Engineer: A valine beside a cysteine, in a loop, marks this site on a RING-type domain-containing protein from Dreissena polymorpha.

The target is: MEKKTHLLDILDANAPQQTIEDIMRENEEMKQRLMCTVCLDKFRCIVFLPCRHLLACEQCGLPVNTCMRCNTMVKEHMKVIRAVSN

The starting nanobody is: QVQLQESGGGLVQAGGSLRLSCAASGSFSSIYVMGWYRQAPGKQRELVAHSASDGGTKYADSVKGRFTISRDNAKNTVYLQMNSLKPEDTAVYYCNAKVLSLGGRVEEYWGQGTQVTVSS

In silico complex, binder last:
Amino acid sequence: MEKKTHLLDILDANAPQQTIEDIMRENEEMKQRLMCTVCLDKFRCIVFLPCRHLLACEQCGLPVNTCMRCNTMVKEHMKVIRAVSN
Amino acid sequence: QVQLQESGGGLVQAGGSLRLSCAASGSFSSIYVMGWYRQAPGKQRELVAHSASDGGTKYADSVKGRFTISRDNAKNTVYLQMNSLKPEDTAVYYCNAKVLSLGGRVEEYWGQGTQVTVSS
């Protein structure tokens, strides 16, 4: 039984073209949700408290004092480590 | 309260080169990212290249190897050197910046756009 989940399943050459495009789009959407909304280059790792939004990497998030999603004042920055899944 | 001043667009023959410039001015604590997007008639605006303050760069696949983004942090200015231009590079090019405001908010600004036209 397989024990790993692949994040990207584009190696299925027998899939219909539209199904392959759907998989690639879904993977890109998942990747975008993981990436810092500011630099678009590093993973999100800073939770703004008390609103609990995870939106930014450490470099971009630590100087922020107003959440860019909900405009709540940031009273605390919590660095988190994301669990990775395939 | 940030203004982006673009320059350098124009008409050029295929195979030619142009250099775009964009200077940021106004009130901000720091600039996270400056970069370039483009929009051709009837198409969606797409990222061309961006440069982060830590030196990281990102390019669209269609321009890799032909375009080079660079940044002068002292002047808050970003440049796009466009070489080996093709007719499909024809578009309005927009400067974009994401900044940390003096109030600690992330804000995004756009330039007015500069036309680049590549003739065959």

Where does it sit?

Analyst: Every structure, gain, loss and tie here is computed, not measured. Numbering is sequential along each chain, not an antibody scheme. That target valine is Val38, contacted by the binder's Tyr32 in CDR1 and Lys98 and Val106 in CDR3. CDR2 lies by target Leu40 and Lys42.

Engineer: True or false: in the first trial, Y32R/G103Y binds less tightly than the start.

Analyst: True, far less, by prediction. Tyr32 packs against target Val38 and Cys60 and hydrogen-bonds to the Cys60 backbone, while CDR3's Gly103 grazes target Asn65. The variant has no reliable placement, and neither mutation can be blamed alone.

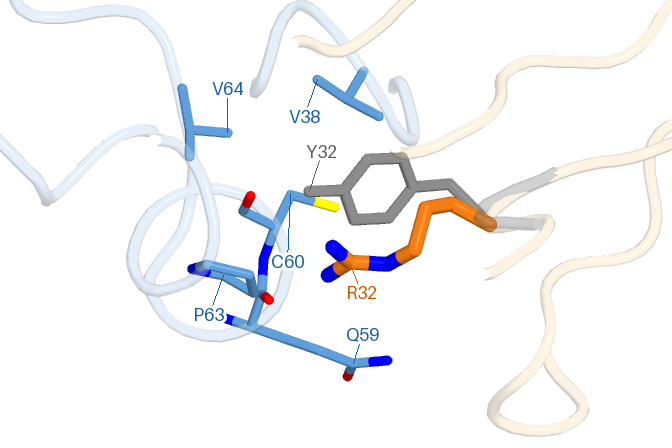
Y32R, overlaid on the earlier pose near target Val38, Gln59 and Cys60, with the old side chain gray, the new orange and target residues blue. In every panel, a dashed line is a polar contact in that particular model; the text goes by what most predictions agree on, which may be fewer bonds.

Engineer: Where does Y32G/D54R stand against the start?

Analyst: Ahead in predicted binding, becoming the running best. Gly32 gives up the tyrosine's packing, and CDR2's Arg54 trades a salt bridge with target Lys42 for packing and a backbone hydrogen bond to target Asp41. Binder Val33 gains a backbone bond with target Val38 and, with binder Ala52, reaches target Leu40. The loops may settle differently, but the credit cannot be divided.

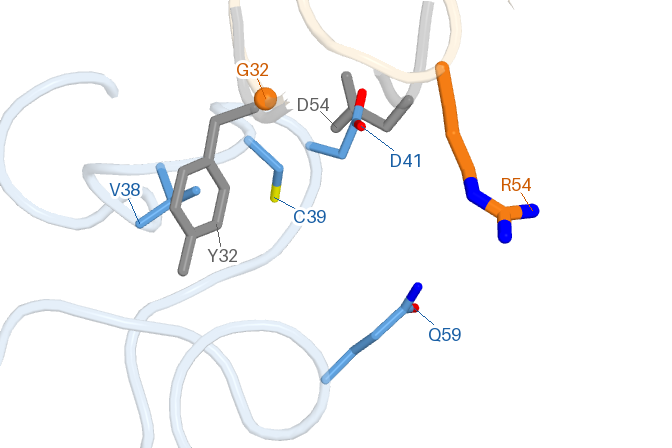
Y32G/D54R near target Val38, Cys39 and Asp41, with the old binder overlaid on the new pose.

Engineer: Briefly: G32R and binding?

Analyst: Predicted to impair it. Arginine packs against target Val38 and Cys60 and bonds to the Gln59 backbone, but the Val33 and Ala52 contacts just gained disappear, perhaps outweighing that.

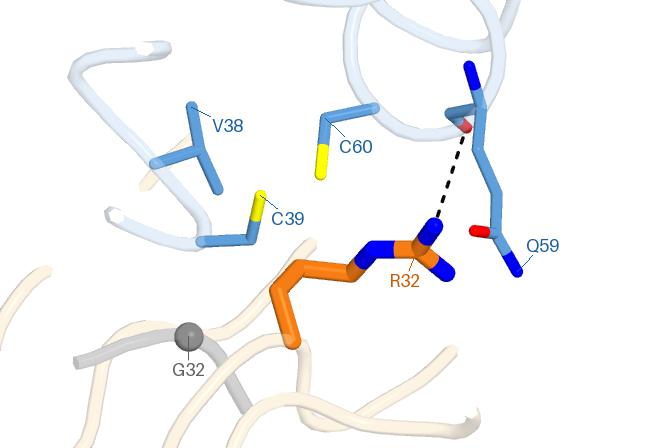
G32R beside target Val38, Cys39, Gln59 and Cys60.

Engineer: Does S53Y/G104Y make the binder stick better?

Analyst: No, predicted binding is far worse, with no dependable pose. CDR2's Ser53 hydrogen-bonds to target Cys39 and Asp41, and CDR3's Gly104 pairs backbones with target Asn65. Either close approach might lack room for a ring.

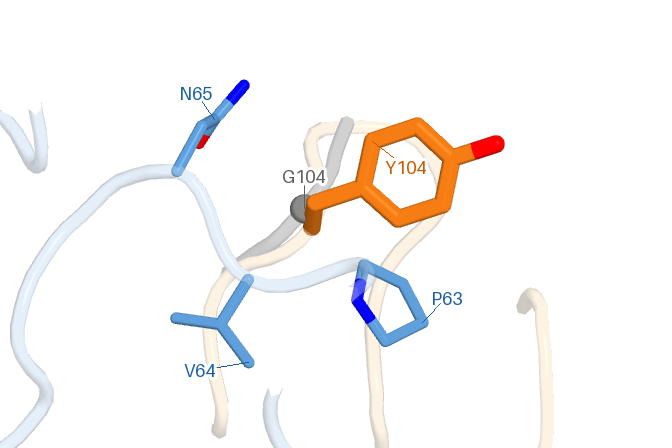
G104Y beside target Pro63, Val64 and Asn65.

Engineer: Would L100I bind any differently?

Analyst: Yes, more strongly in the model, so it carries forward. In CDR3, leucine packs only against target Pro63, whereas isoleucine also reaches Val38 and Cys60. Branching nearer the backbone seems to suit this nonpolar patch.

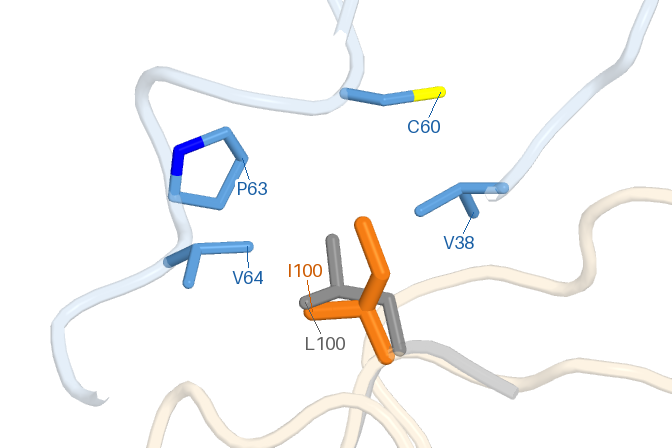
L100I among target Val38, Cys60, Pro63 and Val64.

Engineer: True or false: R105G binds less tightly than the running best.

Analyst: True, as predicted. CDR3's Arg105 rests against target Thr66, and glycine keeps no lasting contact. It may also loosen the loop.

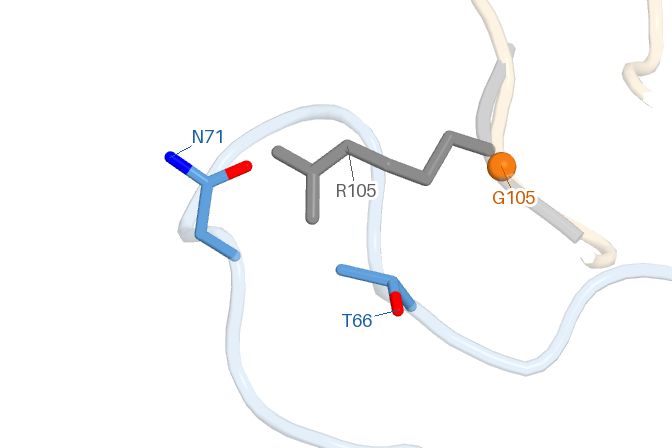
R105G near target Thr66 and Asn71.

Engineer: Where does R54E/K98S stand?

Analyst: Behind in predicted binding. Glu54 keeps arginine's contacts with target Asp41 but exchanges a like charge near target Lys42 for one near Asp41. Ser98 loses lysine's hydrogen bond to the target Thr37 backbone. Either could cost.

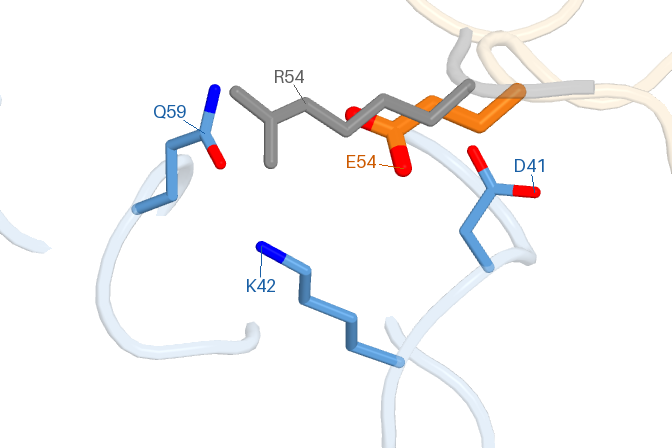
R54E near target Asp41, Lys42 and Gln59.

Engineer: Briefly: I100W?

Analyst: It severely impairs predicted binding, leaving no trustworthy pose. Tryptophan is probably too large for isoleucine's place among target Val38, Cys60 and Pro63.

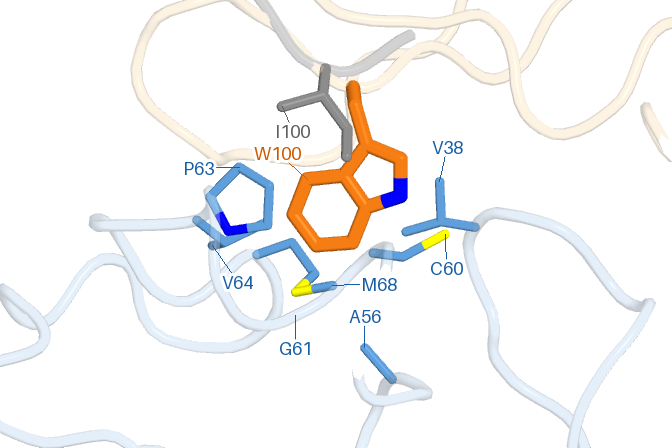
I100W, overlaid on the earlier pose near target Val38, Cys60 and Pro63.

Engineer: Does K98H improve binding?

Analyst: No, it is predicted to worsen it. Histidine keeps the bond to the target Thr37 backbone, so the contacts don't explain this. Lysine's charge or flexibility may matter.

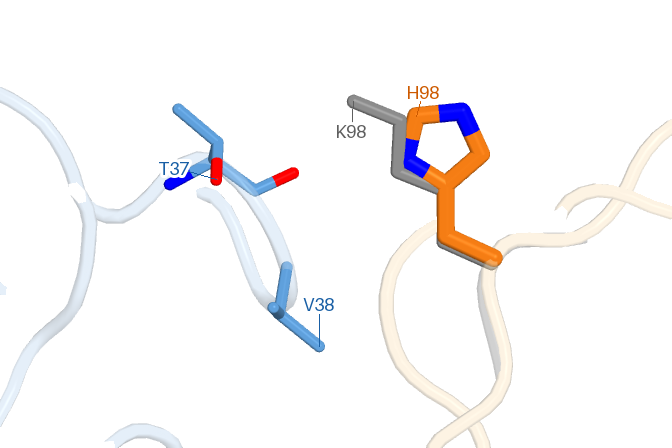
K98H beside target Thr37 and Val38.

Engineer: Would R54S make a difference?

Analyst: Yes, predicted binding strengthens, and this becomes the running best. Serine's side chain hydrogen-bonds to target Asp41, and the positive charge near target Lys42 is gone. That plausibly outweighs binder Ala52 leaving target Leu40 and binder Ser53 losing its backbone bond with Cys39.

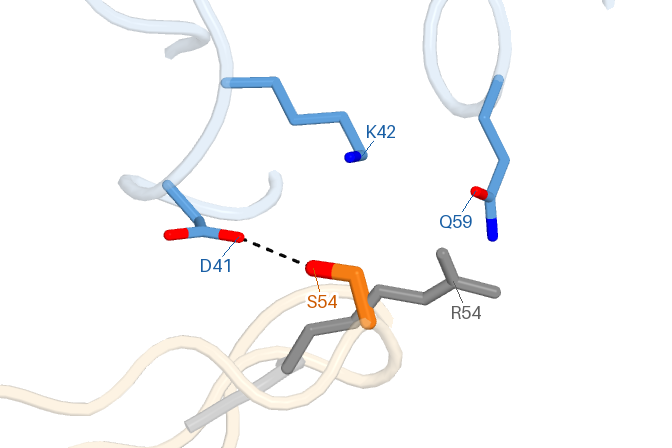
R54S near target Asp41, Lys42 and Gln59.

Engineer: True or false: G103Y alone binds less tightly.

Analyst: False; predicted binding is roughly equal, and glycine stays. Its backbone bond to target Asn65 gives way to a glancing contact, so the ring seems to find little to hold.

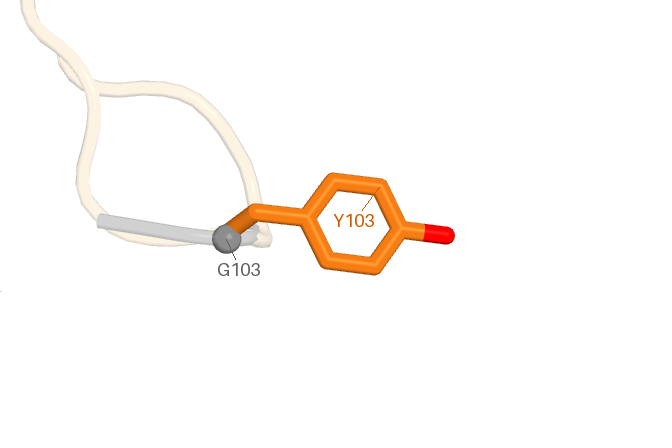
G103Y, with no target residue close enough to draw.

Engineer: Where does G56L stand?

Analyst: Behind, by prediction. Both residues only brush target Asp41 from CDR2, but binder Ile100 loses target Pro63. That hints at a shifted pose, with no clear local cause.

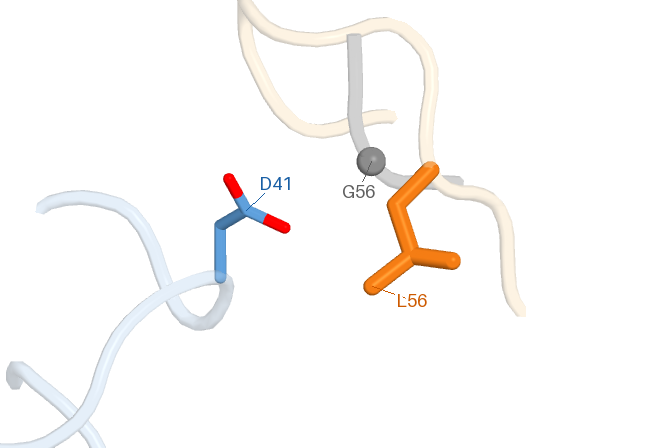
G56L near target Asp41.

Engineer: Briefly: K98L?

Analyst: A large predicted loss. Leucine packs against target Val38, and binder Ile100 gains target Val64, but a nonpolar side chain cannot replace lysine's bond to the Thr37 backbone.

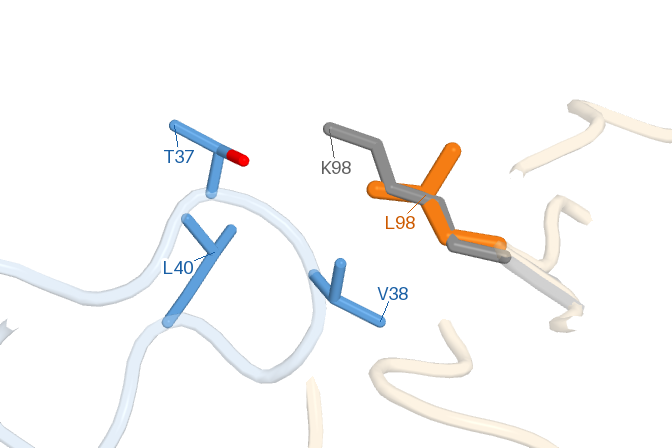
K98L near target Thr37, Val38 and Leu40.

Engineer: Does K98A stick better than the running best?

Analyst: No, far worse in the model, with the same contact changes as leucine. Small and large nonpolar residues fare alike, which points to the missing polar group more than to crowding.

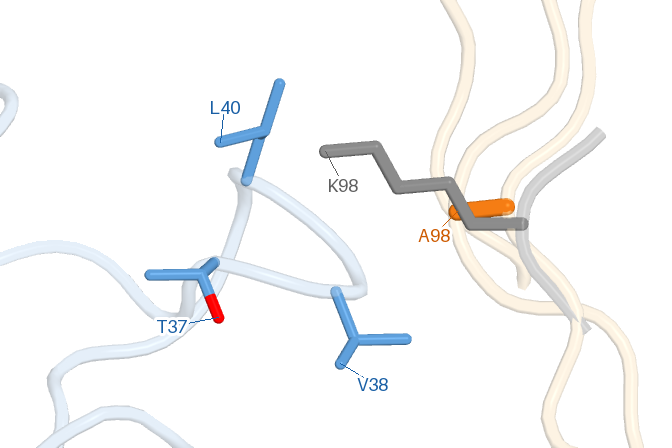
K98A near target Thr37, Val38 and Leu40.

Engineer: Would the reversion I100L bind differently?

Analyst: Yes, much more weakly, by prediction. Leucine keeps target Pro63 but lets go of Val38 and Cys60, again suggesting that shape matters at equal size.

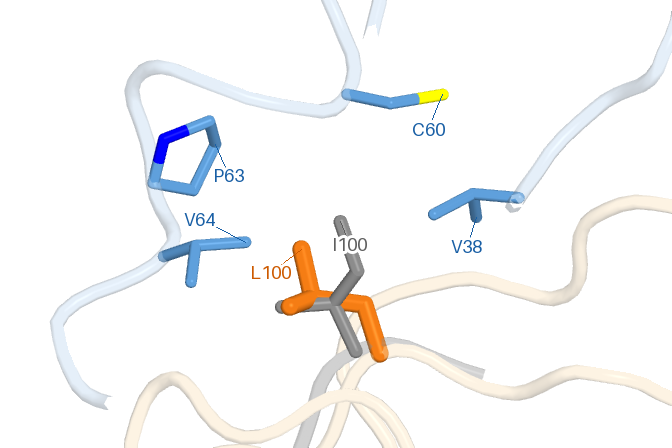
I100L among target Val38, Cys60, Pro63 and Val64.

Engineer: True or false: S54I binds less tightly.

Analyst: True, in the model. Isoleucine hardly reaches target Asp41 and has no hydroxyl to offer its carboxylate, so serine's hydrogen bond is lost.

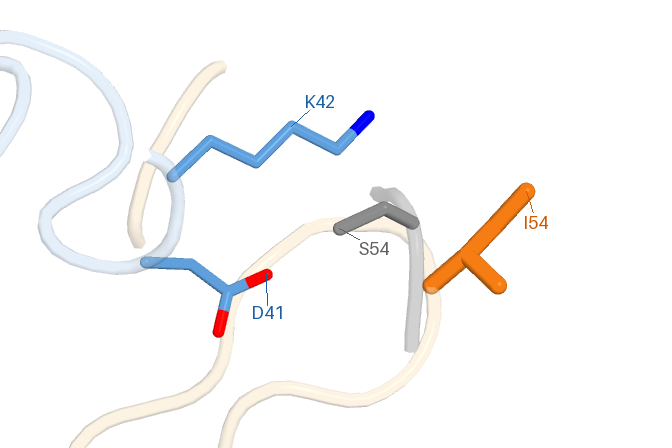
S54I near target Asp41 and Lys42.

Engineer: Where does G32R stand on the present running best?

Analyst: Ahead in predicted binding, and it is kept. Where glycine skims the surface, arginine packs against target Val38, Cys39 and Cys60 and now bonds to the Gln59 side chain. Binder Gly56 gains a backbone bond to target Asp41 and Lys98 regains Val38, though Val33 and Ile100 shed some contacts. This mutation lost before Ile100 and Ser54 were present, so its value apparently depends on that background.

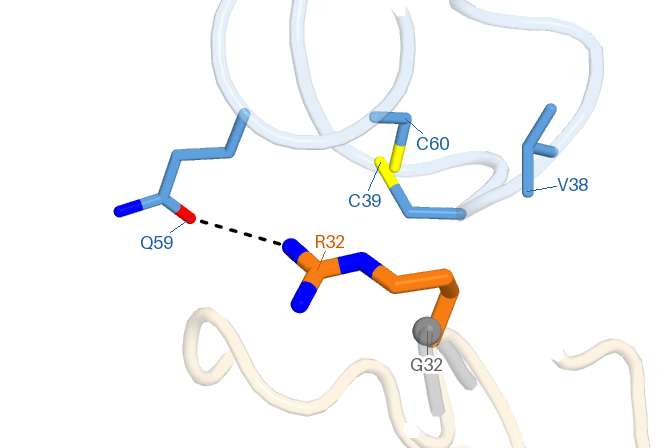
G32R beside target Val38, Cys39, Gln59 and Cys60.

Engineer: Briefly: V106I?

Analyst: Predicted to impair binding. Isoleucine keeps target Val38 and Met68 and adds Val64, while binder Arg32 shifts its packing from target Cys39 to Gln59. The extra bulk may nudge the interface.

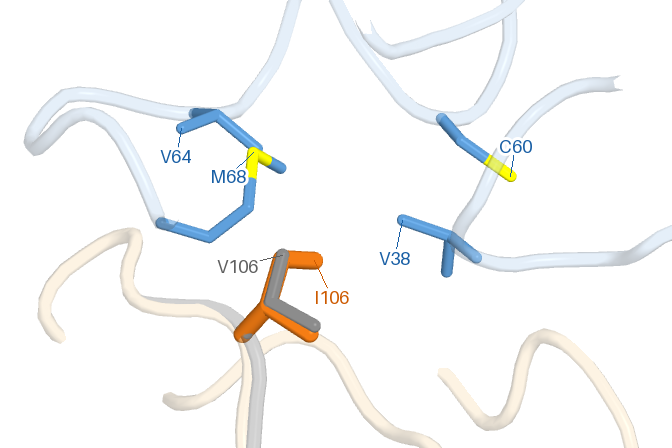
V106I among target Val38, Cys60, Val64 and Met68.

Engineer: Does V106A improve binding?

Analyst: No, predicted binding stays about level, and valine remains. Alanine keeps target Met68 but loses Val38, and binder Ile100 loses Cys60. The contacts don't show why this costs so little.

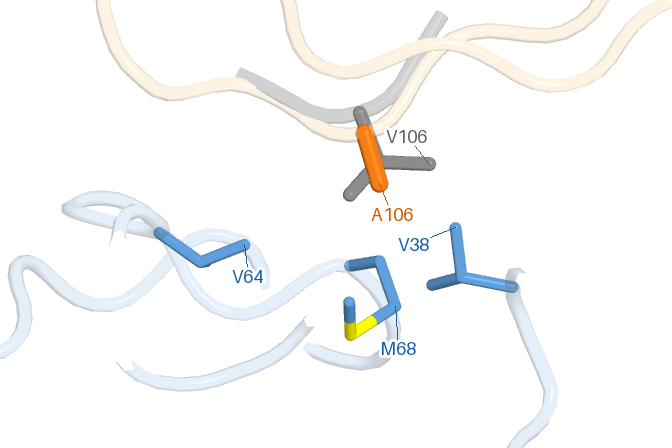
V106A near target Val38, Val64 and Met68.

Engineer: Which design is best overall?

Analyst: The one carrying Y32R/D54S/L100I, predicted to bind far better than the start, with a confident interface.

Its sequence is: QVQLQESGGGLVQAGGSLRLSCAASGSFSSIRVMGWYRQAPGKQRELVAHSASSGGTKYADSVKGRFTISRDNAKNTVYLQMNSLKPEDTAVYYCNAKVISLGGRVEEYWGQGTQVTVSS

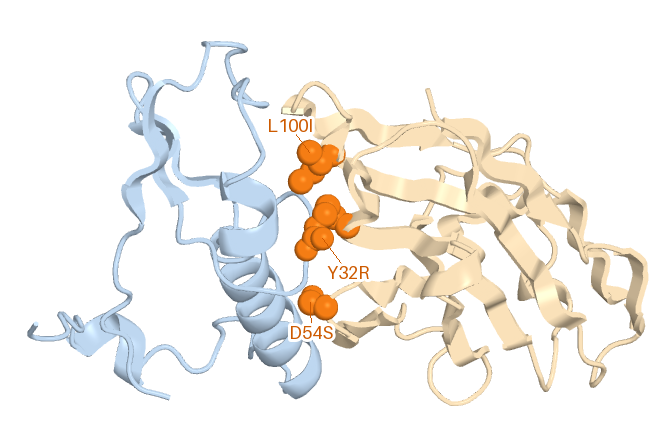
The final complex, target pale blue and binder pale orange, with side chains that differ from the start as orange spheres.

Engineer: What does this target want from a binder?

Analyst: The predictions favor covering target Val38, Cys60 and Pro63, with hydrogen bonds around that patch. They favor isoleucine at binder position 100, lysine at 98 for the Thr37 backbone, and a small hydrogen-bonding serine at 54 for Asp41. With those in place, arginine at 32 packs along the patch and reaches Gln59. Binder Arg105 against target Thr66 is worth keeping, and valine or alanine suits 106 against Met68. The final model also pairs binder Lys58 with target Glu28, and Gly104 with the Asn65 backbone.

They disfavor nonpolar residues or histidine at 98, leucine or tryptophan at 100, isoleucine at 54 or 106, leucine at 56, and tyrosines at 53 and 104 together.